# A nanobody against an acidic and aromatic face of a response regulator receiver protein

The site posed a problem of mixed chemistry. Across its helices and neighbouring loops, acidic side chains lay close to phenylalanines, histidines and an arginine, so a binder had to cover nonpolar surface without stranding charged groups. The target was a response regulator receiver protein from Cytophagales, possibly a single domain of it.

Target sequence: MADDTRSIWLVDDDEDDLHLIQAAFFRAAPDLAIKALQDGDEVLAQLLSSPELPSLIMLDLNMTRTGGFQVLEAVRSDERYRQLPIVVLTTSTNPADQSRSKSLGASDFYSKPDHFDALTQLCKQLVRHWLSKQVD

Starting nanobody: QVQLAETGGGLVQPGGARTLSCAASESVSKIYVMGWYRQAPGKPRELVAEITLGGKTYYGDSLKGRFTISRDNAANTVNLQMNNLAPEDTALYYCNAIGQENGIFKLYWGQGTQVTVSS

The predicted pose of the binder on its target:
């Protein structure tokens, strides 16, 4: 059941980063529906209660209550979400974090770009790759 | 109607300098990114410089360190200091901002201010 309105969930406990990532996606795809979650604990509960899956989850690793690795592991342990695209977007540049994210089932891994234009270009790339196969 | 107001354009001699200024109206509650784009006749609009609320800056590749962007968050203004101007810098310069009104993200464009470098 394809929906004409695509959604992305952003999961990051840093309010400033959430606002900038939302602004970058808005520049890249202004009609995109975005749901921002500041608490990793909310992700699985929101998936279980949602009538429709997001097209993509953008997941930060460094969150204080429930870290991104825990979120990734929890979501992937449920067969309903095995194919759900989850891309890590985090401040970490540590290759070990990238490797662990992949082993836990992340679809891709990016370090947060250091300026807004680069963040916008990344968002355009993500929209093309994960969302553009759906008809508007 | 007009939510961004540009000033500072005009005619300048090669090697000269100009400061462009842009002010956002008070109705724009929070501005996350402000910046400048330019469009020369017959060319696509290109990013000149942008600055985030936190002060991080980015400059287009063709500027070669000649331009400096700054913002005053309390006044919701952004400035572009342009030095060593050349004829290829002749363009209509647009102020741009991404912010929120009543929790809704909006993209704002100014009407543009012309900078003309004589040759």
């Amino acid at each position: 059941m394809a929906d004409d309105t695509r959604s992305i969930w952003l999961v990051d406990d840093d309010e400033d980063d959430l606002h900038l990532i939302q602004a970058a996606f808005f520049r890249a795809a202004p009609d995109l529906a975005i749901k921002a979650l500041q608490d990793g604990d909310e992700v699985l509960a929101q998936l279980l209660s949602s009538p429709e899956l997001p097209s993509l989850i953008m997941l930060d690793l460094n969150m204080t209550r429930t870290g991104g690795f825990q979120v990734l592991e929890a979501v992937r342990s449920d067969e309903r979400y095995r194919q759900l695209p989850i891309v890590v977007l985090t401040t970490s540049t540590n290759p070990a974090d990238q490797s662990r994210s992949k082993s836990l089932g992340a679809s891709d891994f990016y370090s947060k770009p250091d300026h807004f234009d680069a963040l916008t270009q990344l968002c355009k790339q993500l929209v093309r790759h994960w969302l553009s196969k759906q008809v508007d | 109607q007009v939510q961004l107001a540009e000033t500072g354009g005009g005619l300048v001699q090669p090697g000269g300098a100009r400061t462009l200024s842009c002010a956002a109206s008070e109705s724009v509650s929070k501005i996350y990114v402000m910046g400048w784009y330019r469009q020369a006749p017959g060319k696509p609009r290109e990013l000149v410089a942008e600055i985030t609320l936190g002060g991080k800056t980015y400059y287009g590749d063709s500027l070669k360190g000649r331009f400096t962007i700054s913002r005053d968050n309390a006044a919701n203004t952004v400035n572009l200091q342009m030095n060593n101007l050349a004829p290829e810098d002749t363009a209509l310069y647009y102020c741009n901002a991404i912010g929120q009104e009543n929790g809704i993200f909006k993209l704002y464009w100014g009407q543009g201010t012309q900078v003309t470098v004589s040759s």

Every structure and every effect on binding described here came from calculation, and none was measured. Numbering is sequential along each chain rather than by an antibody scheme, and all swaps were in the nanobody.

In the starting model, the nanobody's CDR1 placed Y32 against target H19 and V33 against target F116. In CDR2, T52 met target L20, Y58 met H115 and D117, and E50 formed a salt bridge with R27. In CDR3, I98, F105 and L107 together covered target Q22, A23, F26, R27 and F116. This design was the first lead.

## Mutant 1: Y32K, E50D, T57S, N96D

With Y32K, E50D, T57S and N96D, predicted affinity decreased sharply. No reliable binding arrangement emerged. The mutant gave up the ring beside target H19 and shortened the acid that reached target R27, while T57 and N96 had only grazed the target. No single swap could be blamed.

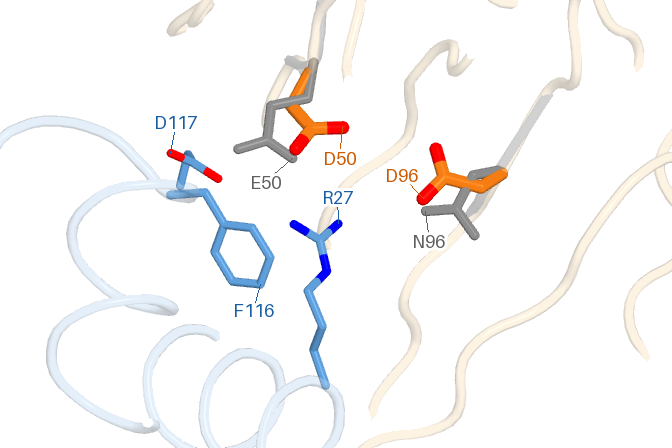
E50D and N96D, overlaid on the earlier pose near target R27, F116 and D117, with old side chains gray, new ones orange and target residues blue. Each close-up shows one of several predicted models, with close polar atoms joined by dashes; the text counts only contacts that most of the models share.

## Mutant 2: Y32E, T52S, I98Y, F105L

Y32E, T52S, I98Y and F105L caused a large decrease in predicted affinity. The complex could not be modelled with confidence. All the replaced residues had rested against the target, I98 across A23, R27 and F116, so reshaping them together may have spoiled the fit.

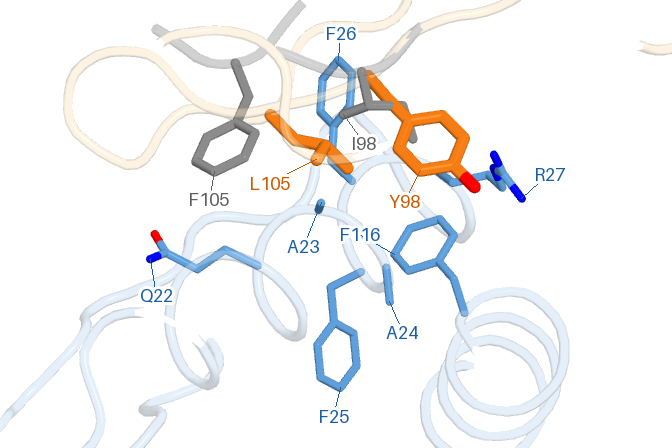
I98Y and F105L, overlaid on the earlier pose near target A23, F26, R27 and F116.

## Mutant 3: F105Y

F105Y alone decreased predicted affinity steeply. The phenylalanine had lain against target Q22, A23 and F26, and tyrosine added only a hydroxyl. With no trustworthy model of the new complex, the contacts did not explain the loss.

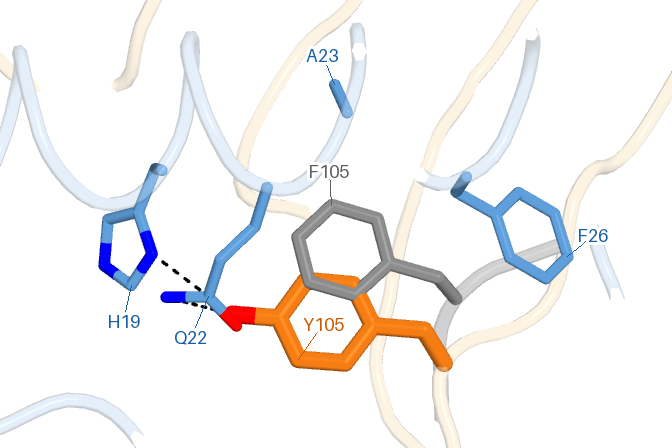
F105Y beside target H19, Q22, A23 and F26.

## Mutant 4: Y32D, F105E

For Y32D with F105E, predicted affinity fell far below that of the current lead. The nanobody's placement became uncertain. Acids replaced the rings that had covered target H19 and the A23/F26 patch, plausibly a poor trade on an already acidic face.

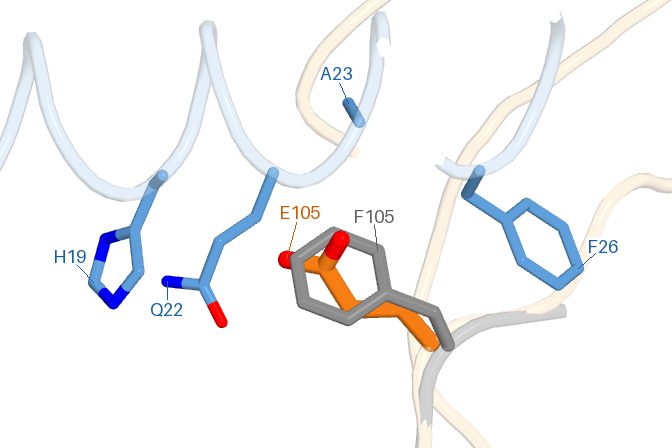
F105E, overlaid on the earlier pose near target Q22, A23 and F26.

## Mutant 5: Y32D, E50R

Pairing Y32D with E50R also decreased predicted affinity greatly. No dependable pose was found. Arginine might have suited target D117, but it would also have faced R27, the former partner of E50. Its effect could not be separated from the loss of the Y32 ring.

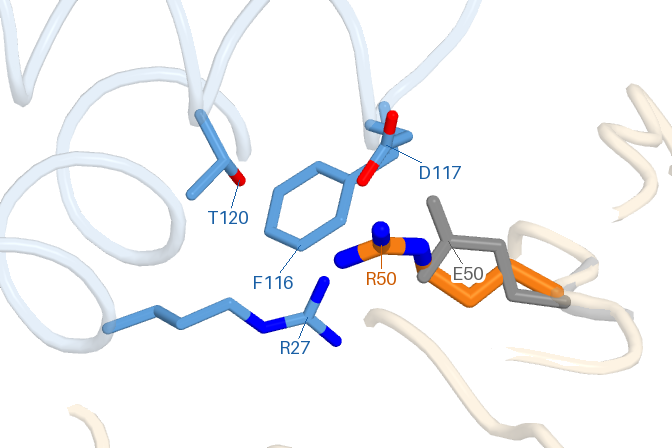
E50R, overlaid on the earlier pose near target R27, F116 and D117.

## Mutant 6: Y32W, E50D, N96S, K106R

Y32W, E50D, N96S and K106R brought a heavy decrease in predicted affinity. The binding mode was again unresolved. Tryptophan may have crowded target H19, or aspartate may have fallen short of R27 and the D117 backbone. N96 and K106 had made only marginal contact.

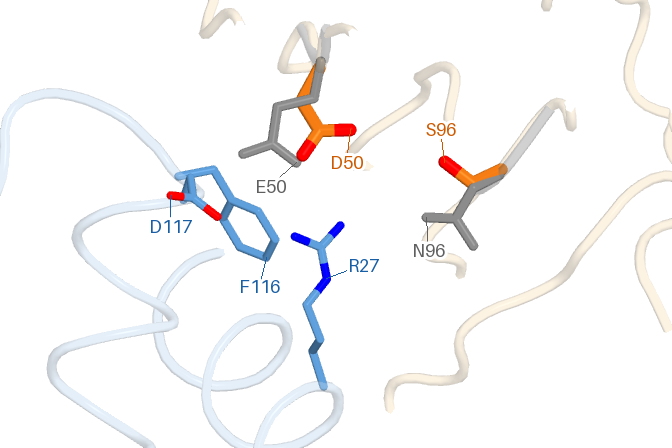
E50D and N96S, overlaid on the earlier pose near target R27, F116 and D117.

## Mutant 7: L107E

L107E alone increased predicted affinity by a large margin. In CDR3, the leucine's contact with target F26 gave way to a glutamate salt bridge with target R27. Nanobody E50 lost its own bridge to R27, but gained a hydrogen bond to the F116 backbone and no longer held its charge close to D117. Nanobody Y58 lost contact with D117.

The gain probably came from pairing the arginine from a better position while easing repulsion between acids. This mutant became the current lead.

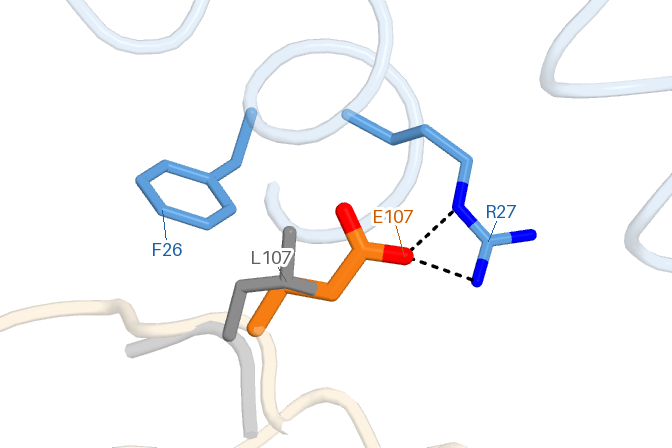
L107E beside target F26 and R27.

## Mutant 8: V33I, F105T

After V33I and F105T, predicted affinity decreased drastically. The modelling gave no credible complex. Isoleucine added bulk where valine met target F116, and threonine removed the ring over Q22, A23 and F26. Either could have disturbed the fit.

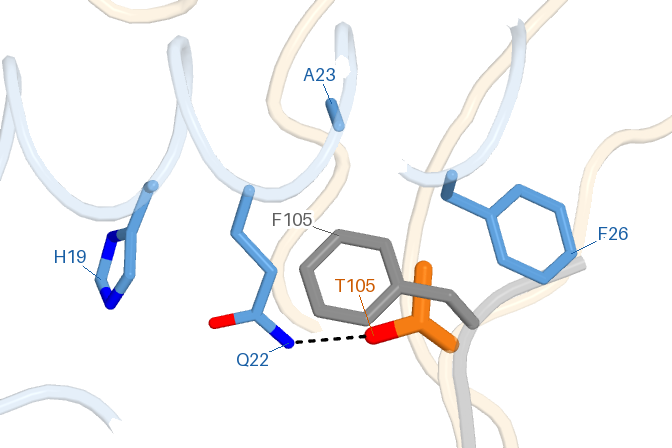
F105T beside target H19, Q22, A23 and F26.

## Mutant 9: Y32F, G54K

Y32F with G54K increased predicted affinity. Phenylalanine kept the contact with target H19, suggesting that the hydroxyl was dispensable. In CDR2, where glycine had made no lasting contact, lysine lay against target D16 and formed a salt bridge with it. That charge pair was the likelier source of the gain, though neither swap was tested alone. Both were carried forward.

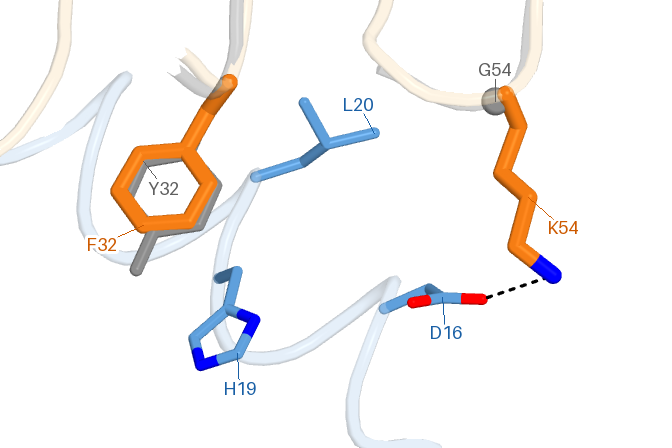
Y32F and G54K beside target D16, H19 and L20.

## Mutant 10: F32M, Y58N

Predicted affinity decreased with F32M and Y58N. Methionine reached target L20 and A23 as well as H19, and asparagine still met H115, but nanobody K56 lost its hydrogen bond to the target D114 backbone. A flexible chain may have served H19 less well than a flat ring, although the contacts did not settle the cause. The current lead stayed.

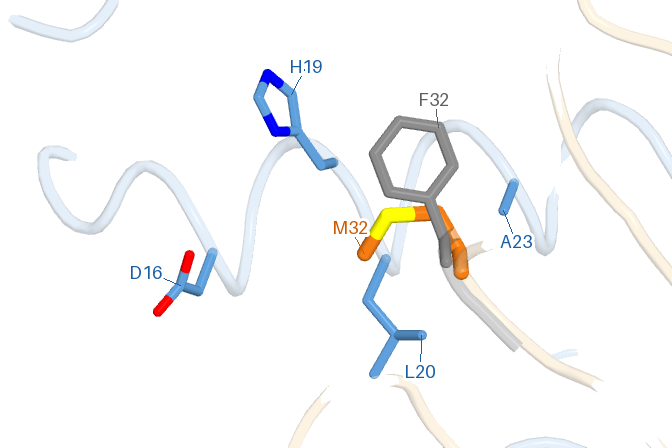
F32M beside target H19, L20 and A23.

## Mutant 11: K30R, L53I, Y58N, F105Y

Together, K30R, L53I, Y58N and F105Y increased predicted affinity. Neither K30 nor L53 had engaged the target steadily. Now R30 in CDR1 formed salt bridges with target E15 and D16 and a hydrogen bond to H19, while I53 settled against D16 and L20. N58 added a hydrogen bond to target H115. Y105 kept the old ring's contacts and hydrogen-bonded to target H19 and Q22.

Nanobody K54 shifted its salt bridging from D16 to D14 and D17 and also met L20, while K56 lost its bond to the D114 backbone. Fuller pairing of the acidic cluster plausibly helped, but no swap was isolated. F105Y and Y58N had both appeared in poorer mutants, so their value may have depended on their surroundings. All four swaps entered the current lead.

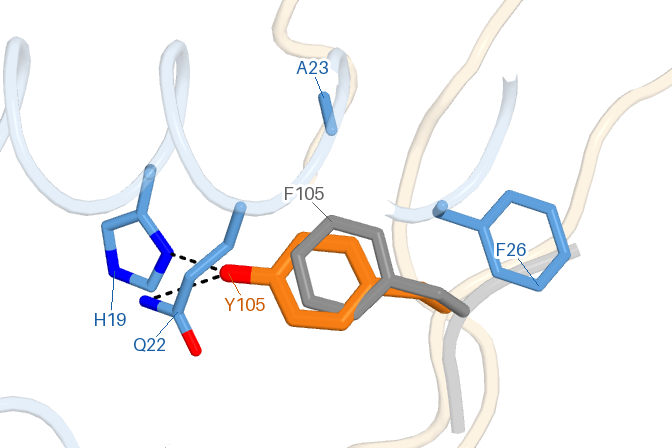
F105Y beside target H19, Q22, A23 and F26.

## Mutant 12: K56T, K106R

K56T and K106R left predicted affinity essentially unchanged. Before and after, position 56 only brushed target D114 and position 106 only brushed F26. The swaps were not kept.

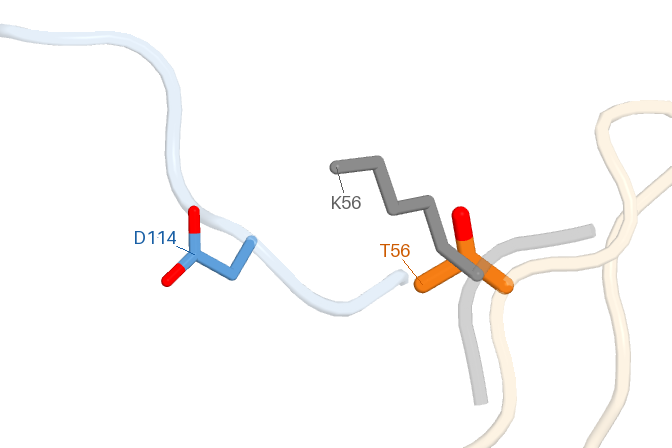
K56T beside target D114.

## Mutant 13: V28I, K106R

With V28I and K106R, predicted affinity held about level. Neither valine nor isoleucine at CDR1 position 28 engaged the target consistently, and R106 stayed at the fringe of F26. The current lead was retained.

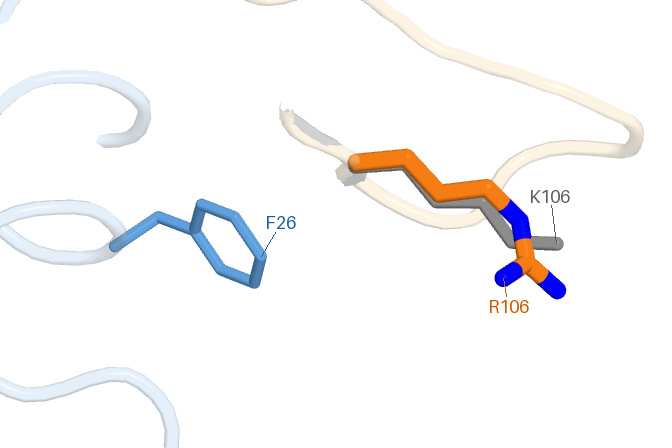
K106R beside target F26.

## Mutant 14: I104Y, K106R

I104Y with K106R made no appreciable difference to predicted affinity. Like isoleucine, the CDR3 tyrosine found no stable partner, and R106 again only skimmed target F26. Neither swap was carried forward.

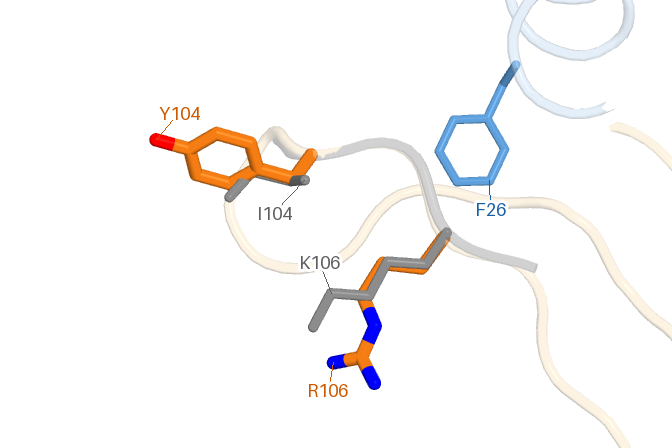
I104Y and K106R near target F26.

## Mutant 15: R30Y, F32S

R30Y and F32S decreased predicted affinity. Tyrosine lay against target E15 and H19 and hydrogen-bonded to D16, but could not reproduce the arginine's salt bridges. Serine traded the ring contact with H19 for a bond to its backbone and contact with L20. Nanobody E50 regained its bridge to R27 but lost side-chain contact around D117, and N58 lost its bond to H115. Losing both charge and ring probably outweighed the new contacts, and the current lead stood.

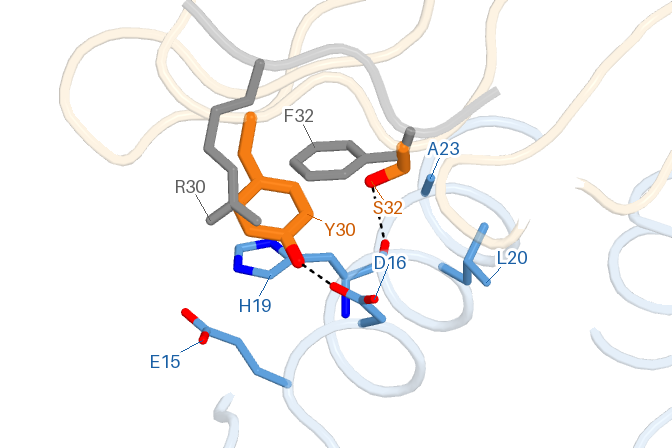
R30Y and F32S beside target E15, D16, H19 and L20.

## Mutant 16: I98H, Y105H

On introducing I98H and Y105H, predicted affinity decreased severely. H98 kept the isoleucine's neighbours and added a hydrogen bond to target R27. H105 still met A23 and F26, but lost the Q22 contact and the bonds to H19 and Q22. Elsewhere, nanobody R30 lost its bridge to D16, and I53 and K54 parted from L20. Polar imidazoles may have suited the nonpolar patch poorly, loosening the wider interface. Both swaps were dropped.

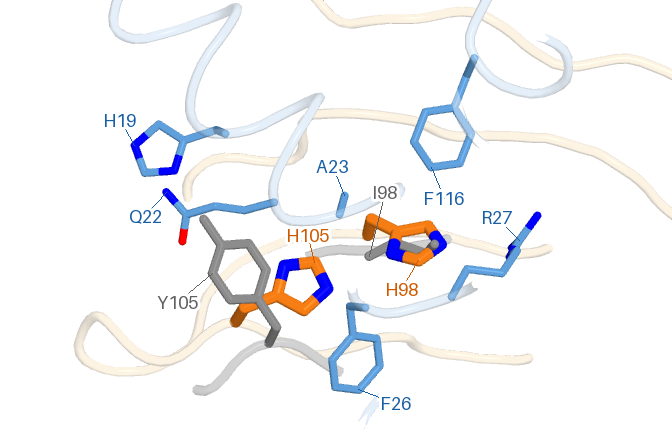
I98H and Y105H beside target H19, Q22, A23, F26, R27 and F116.

## The final design and what the target wants

Mutant 11 was the best design overall, carrying K30R, Y32F, L53I, G54K, Y58N, F105Y and L107E. Its interface was modelled confidently, and its predicted affinity was far above that of the start.

Final sequence: QVQLAETGGGLVQPGGARTLSCAASESVSRIFVMGWYRQAPGKPRELVAEITIKGKTNYGDSLKGRFTISRDNAANTVNLQMNNLAPEDTALYYCNAIGQENGIYKEYWGQGTQVTVSS

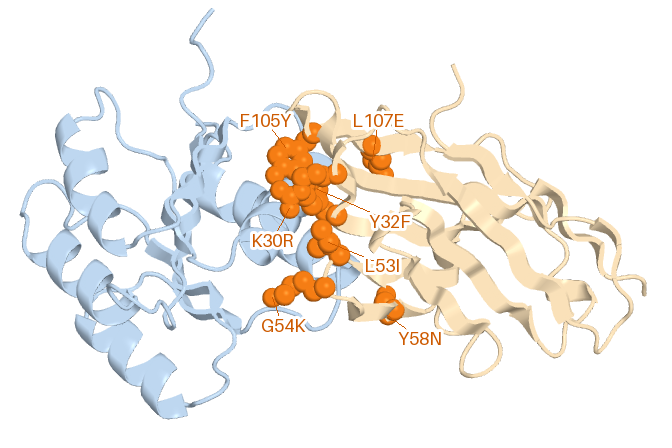
The final complex, with the target pale blue, the nanobody pale orange and side chains that differ from the start as orange spheres.

The predictions favored matching charge to each part of the site. The clearest case was an acid at nanobody position 107 facing target R27, which nanobody Y37 and N96 also hydrogen-bonded. At the acidic cluster from target D14 to D17, they favored long basic side chains at positions 30 and 54, although these were only tested alongside other swaps.

Between the charges, the best model used nonpolar shape: nanobody F32 against H19, V33 against F116, T52 and I53 against L20, I98 across A23 and F116, and a ring at 105 over Q22, A23 and F26. Nanobody E50 and N58 supplied hydrogen bonds to the target stretch from H115 to D117. Swaps at 28, 56, 104 and 106 offered little.

The predictions argued against combinations that changed E50 or I98, or that put small, charged or flexible side chains in place of the rings at 32 and 105. Tyrosine at 105 was favored only in the company of the other final swaps.